# Fitting a minibinder to a bacterial cyclic nucleotide-binding protein

A lone phenylalanine sits among the leucines, methionines and charged side chains of a mostly helical site on our target, a bacterial cyclic nucleotide-binding domain-containing protein.

Target sequence: MSLLWRNVFGQKTGDDSLAGFLGSIPLFAEMKPRDLRQLAALVHPRDYDDKETVFSEGDPGSGLYLIRNGRVKIFTRDSSGHEHEIAVLEAGDFFGETTLVSPAVRTASARTLEKSQLVGFFRADLLDCMEKNPRLALRLLFGLTRAMSERLHLADRELKRLHHALHELQAEGQD

The binder has 80 residues and lays two helices against this site.

Starting binder: GVPEDIEANLAMIRDASAVLNSFYKVKTIILNGGKGVTPEELERMRQQVLKDIPDTMKDAKKLLKKVLKDIKKLMAAEDQ

Each candidate adds substitutions to the best design so far. All structures and binding effects described here are computed predictions, not measurements.

## L74I and D79P

Is this candidate worse at binding than the starting design?

Prediction: No, it is about equivalent.

At the end of the binder's second helix, Ile74 touches target Leu138 just as leucine does. Pro79 gives up salt bridges to target Arg135 and Arg139, suggesting that these terminal pairings contribute little. The starting design stays.

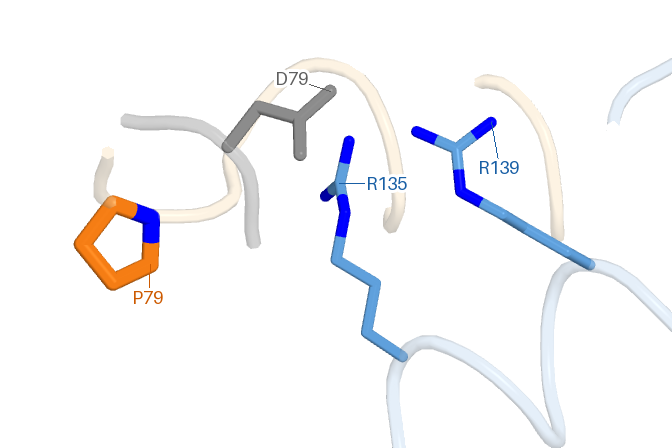
D79P beside target Arg135 and Arg139, with the old side chain gray, the new one orange and target residues blue. Only one of the repeated predictions is pictured each time, with dashes for its possible hydrogen bonds; the discussion ignores those that don't recur across predictions.

## F23H and P54F

True or false: this pair would cost the binder some binding.

Prediction: True, binding is lost.

On the first helix, binder Phe23 rests against target Ala155, Glu158 and Leu159, whereas the smaller, more polar histidine misses Glu158. On the second, Phe54 keeps target Leu159 and adds Lys160. Either substitution could be responsible.

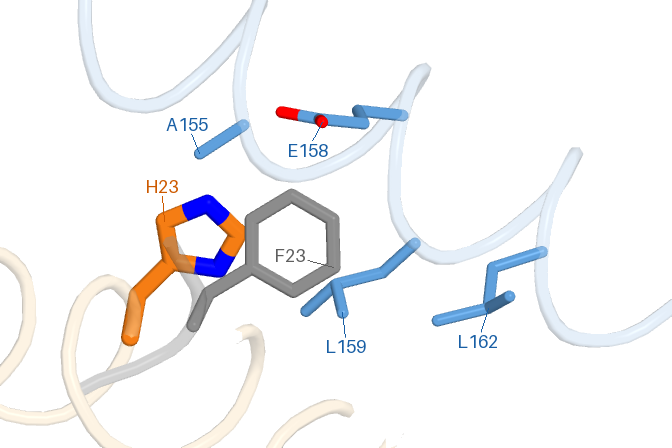
F23H with target Ala155, Glu158, Leu159 and Leu162.

## I30W, V37F and K61G

I need a binder at least as good as the best design so far. Does this candidate clear that bar?

Prediction: No, it falls short.

Binder Trp30 loses isoleucine's hold on target Leu162 and Leu166. Gly61 forfeits lysine's salt bridge to target Asp156 and may loosen its own helix. In the binder's loop, Phe37 settles against target Asp78, apparently without compensating.

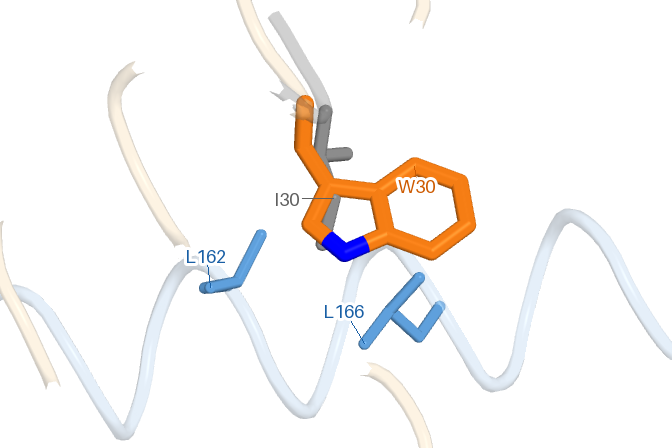
I30W with target Leu162 and Leu166.

## S17Y and F23L

Does this candidate bind worse than the best design so far?

Prediction: Yes, it is worse.

Binder Tyr17 trades serine's hydrogen bond to target Glu97 for contact with Thr98. Leu23 reaches target Met1 and Leu162 but leaves Glu158, which also loses its hydrogen bond from binder Tyr24. The missing polar links may outweigh the new packing.

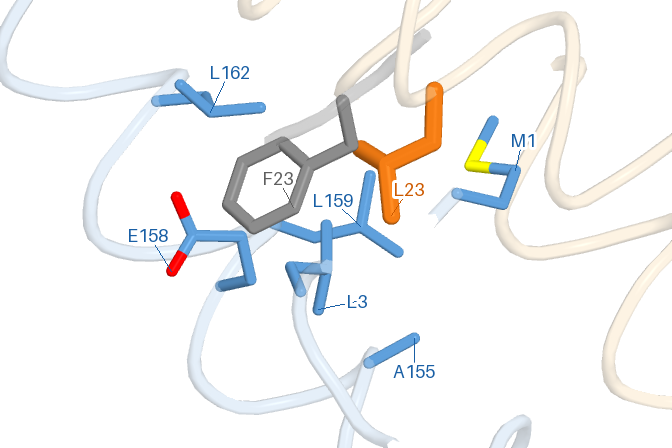
F23L with target Met1, Ala155, Glu158, Leu159 and Leu162.

## R46Q and I53L

True or false: these substitutions would weaken binding.

Prediction: False; binding is retained.

Both second-helix positions keep their partners, Gln46 against target Leu166 and Leu53 against target Leu159. With no clear gain, the starting design remains the base.

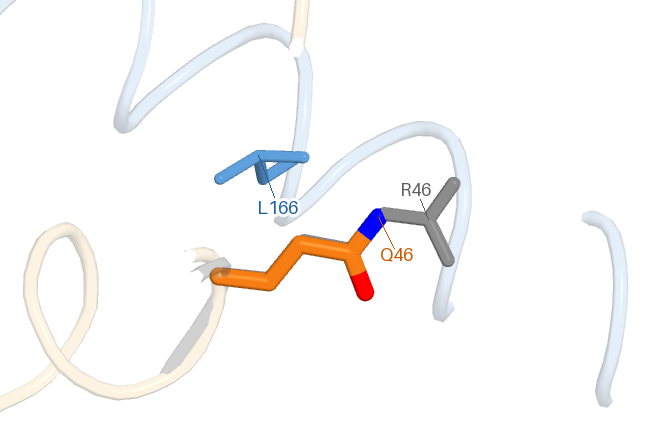
R46Q beside target Leu166.

## N9L and K27R

Does this candidate at least match the best design so far?

Prediction: Yes, and surpasses it.

Binder Asn9 has no steady partner, while leucine brings a nonpolar side chain within grazing distance of target Leu138 and Leu141. Arg27 keeps target Leu162 but loses lysine's salt bridge to Glu158.

The binder also shifts, its Ile13 gaining target Val101 and Met148, so the benefit may lie in the overall fit. Both substitutions carry forward.

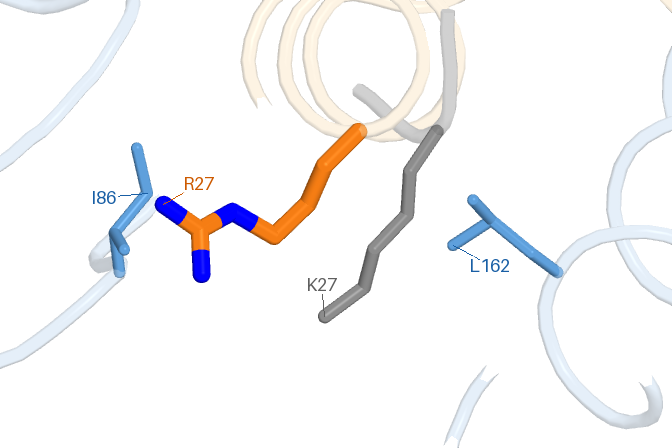
K27R near target Ile86 and Leu162, with the old binder laid onto the new pose.

## L20M, F23W and L64T

Is this candidate a poorer binder than the new best design so far?

Prediction: Yes, it is poorer.

Binder Leu64 fits against target Thr145, Met148, Ser149 and Leu152, but the shorter threonine only brushes Thr145. Met20 loses target Thr98, and Trp23, despite its size, loses target Leu159. Thinner packing along both helices is a plausible cause.

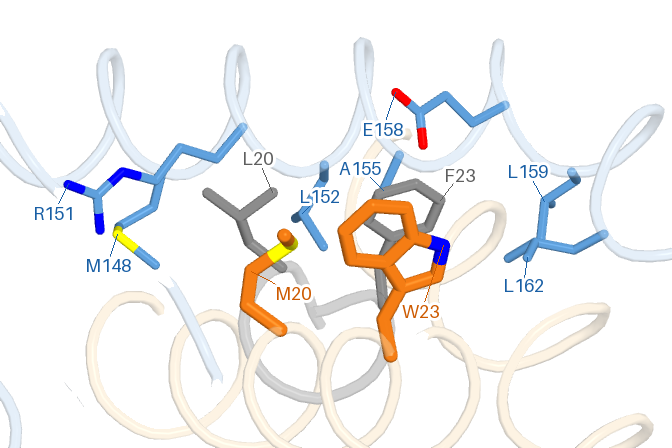
L20M and F23W near target Arg151, Leu152, Ala155 and Leu159, with the old binder overlaid on the new pose.

## I6P, Y24T and M45I

True or false: this trio would sacrifice some binding.

Prediction: True, binding drops.

Binder Pro6 keeps target Met130 but loses Pro134 and Leu138, and proline can disturb a helix. Thr24 touches target Ile86 in place of Thr98 and Thr107, dropping tyrosine's hydrogen bond to Glu97. Ile45 retains little of methionine's contact with target Leu166.

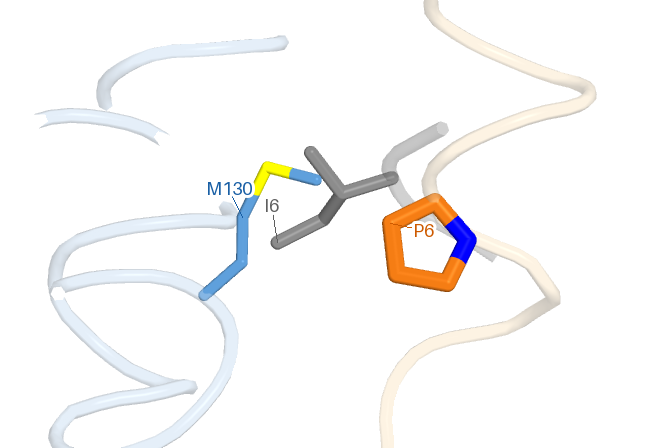
I6P beside target Met130, with the old binder laid onto the new pose.

## E7D and E78A

Is this candidate at least as good as the best design so far?

Prediction: Yes, it roughly matches it.

Either acid at binder position 7 only skims target Met130. Ala78 removes a salt bridge to target Arg139, again suggesting that charge pairs at this end are dispensable. Neither substitution is kept.

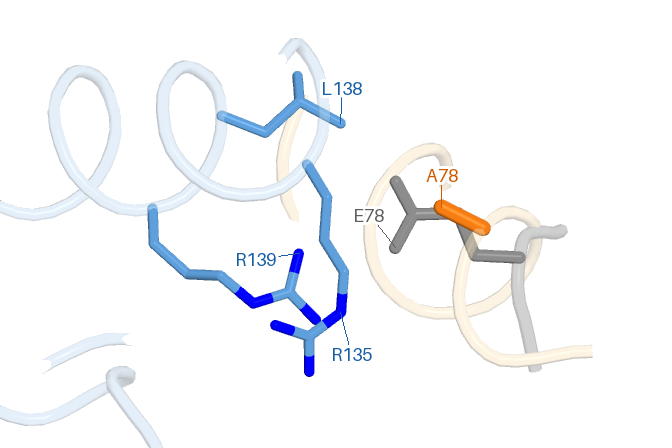
E78A with target Arg135, Leu138 and Arg139.

## F23R and K35D

Is this candidate worse at binding than the best design so far?

Prediction: Yes, it is worse.

Binder Arg23 pairs with target Glu97 but abandons Glu158, Leu159 and Leu162 and approaches the positive Arg151. In the loop, Asp35 hydrogen-bonds to target Ser79 but sits near the negative Asp78. Lost packing and like-charge repulsion could both contribute.

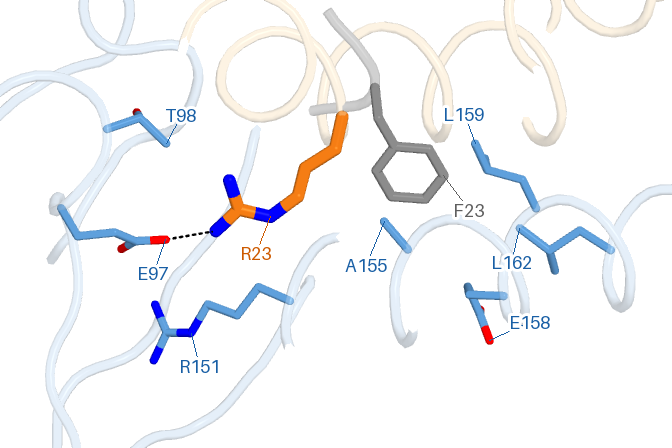
F23R with target Glu97, Arg151, Glu158, Leu159 and Leu162.

## I6R, F23L and V67E

True or false: these substitutions would cost binding.

Prediction: True, and the loss is large.

Binder Arg6 brings charge into a nonpolar patch, touching target Met130 and Leu141 but losing Pro134 and Leu138. Leu23 loses target Glu158 and Leu162, while Glu67 gives up valine's contact with target Thr145. The damage may accumulate across all three positions.

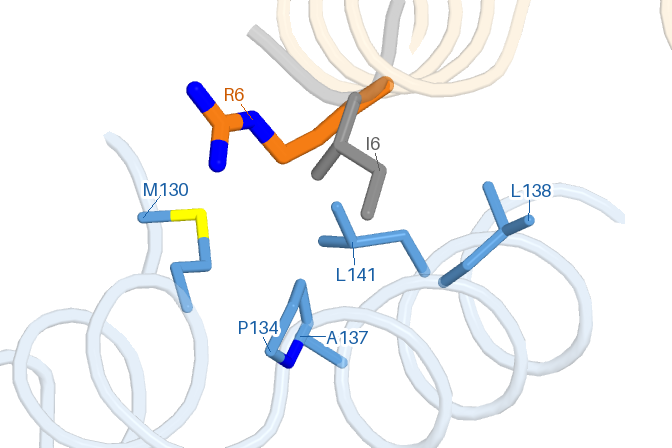
I6R with target Met130, Pro134, Leu138 and Leu141.

## L20F, E43N and R46N

With the best design so far as the bar, does this candidate clear it?

Prediction: Yes, it comes out about level.

Binder Phe20 keeps leucine's partners and adds target Met148. Both asparagines preserve hydrogen bonds to target Gln170, but Asn46 lacks arginine's reach to target His163 and Leu166. Gains and losses may cancel, and nothing carries forward.

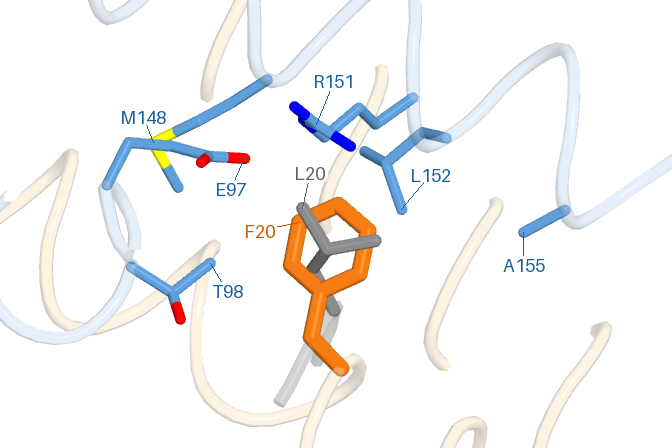
L20F with target Thr98, Met148, Arg151 and Leu152.

## Y24N, L31V and E43T

Does this candidate bind less well than the best design so far?

Prediction: No, it is about equivalent.

Binder Asn24 keeps target Thr107 but loses Thr98 and the hydrogen bond to Glu97, so tyrosine seems replaceable. Val31 adds target Thr76 and His84 alongside Ile86, and Thr43 still hydrogen-bonds to target Gln170. None is adopted.

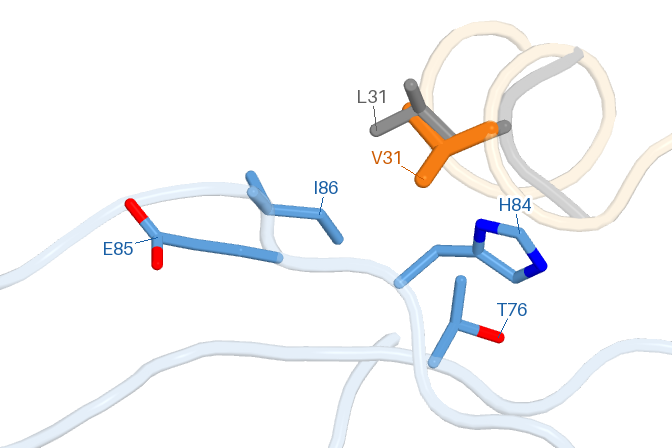
L31V with target Thr76, His84, Glu85 and Ile86.

## M57E, V67N and M75N

True or false: this trio would reduce binding.

Prediction: False; it gains binding.

Three second-helix side chains turn polar, and the binder repositions. Glu57 leaves methionine's target partners Ala155, Asp156 and Leu159 for Leu152 and a hydrogen bond to His153. Position 67 moves from target Thr145 to Phe142. Asn75 exchanges packing against target Leu138 and Arg139 for contact with Lys32 and a hydrogen bond to Arg139.

Binder Leu9 now rests on target Leu141, and binder Val2 meets target Pro134 and Leu138. New hydrogen bonds and repacking may both help. All three substitutions carry forward.

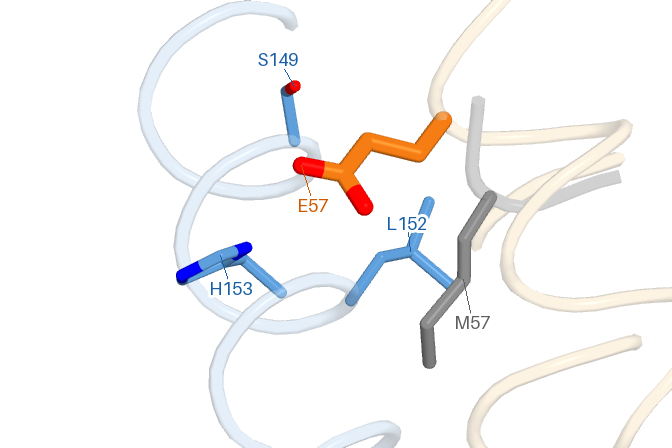
M57E near target Ser149, Leu152 and His153, with the old binder overlaid on the new pose.

## E57S and L68F

Does this candidate measure up to the new best design so far?

Prediction: Yes, it roughly matches it.

Binder Ser57 loses the hydrogen bond to target His153 and only grazes Ser149 and Leu152. Phe68 meets target Phe142, as leucine does. That hydrogen bond looks optional, unless the new ring compensates. Neither substitution is kept.

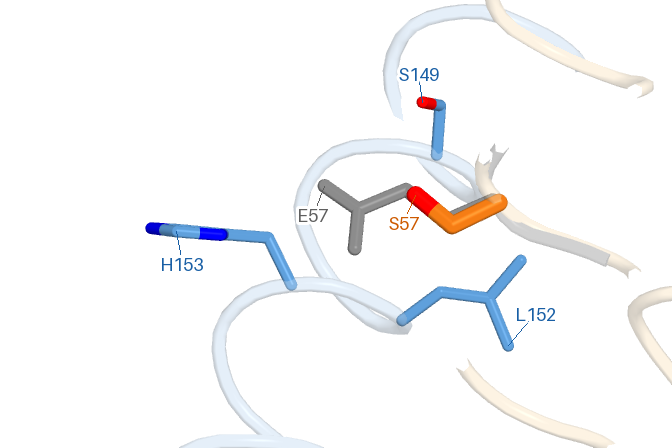
E57S with target Ser149, Leu152 and His153.

## What this target wants

The overall best design carries N9L, K27R, M57E, V67N and M75N. It is predicted to bind far better than the start, with a confidently modelled interface.

Final binder: GVPEDIEALLAMIRDASAVLNSFYKVRTIILNGGKGVTPEELERMRQQVLKDIPDTEKDAKKLLKKNLKDIKKLNAAEDQ

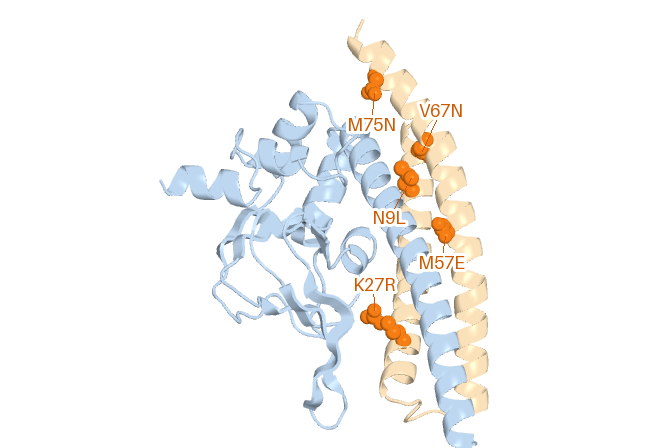
The final complex, with the target pale blue, the binder pale orange and side chains that differ from the start as orange spheres.

The predictions favor a nonpolar stripe along the binder's first helix. Ile6, Leu9, Leu10 and Ile13 cover the target patch around Val101, Met130, Leu138 and Leu141, while binder Leu20 and Phe23 continue across target Leu152, Ala155 and Leu159. Every candidate replacing Ile6 or Phe23 fares worse, although always with other substitutions present.

On the second helix, the favored design keeps hydrophobic Ile53 against target Leu152, and Leu64, Leu68 and Ile71 around target Phe142. Polar side chains at binder positions 57, 67 and 75 are favored as a set, whereas the terminal salt bridges appear expendable in the designs where they are removed.

The predictions argue against proline or arginine at binder position 6, shrinking Lys61 to glycine or Leu64 to threonine, and placing like charges face to face, with each warning drawn from combined substitutions.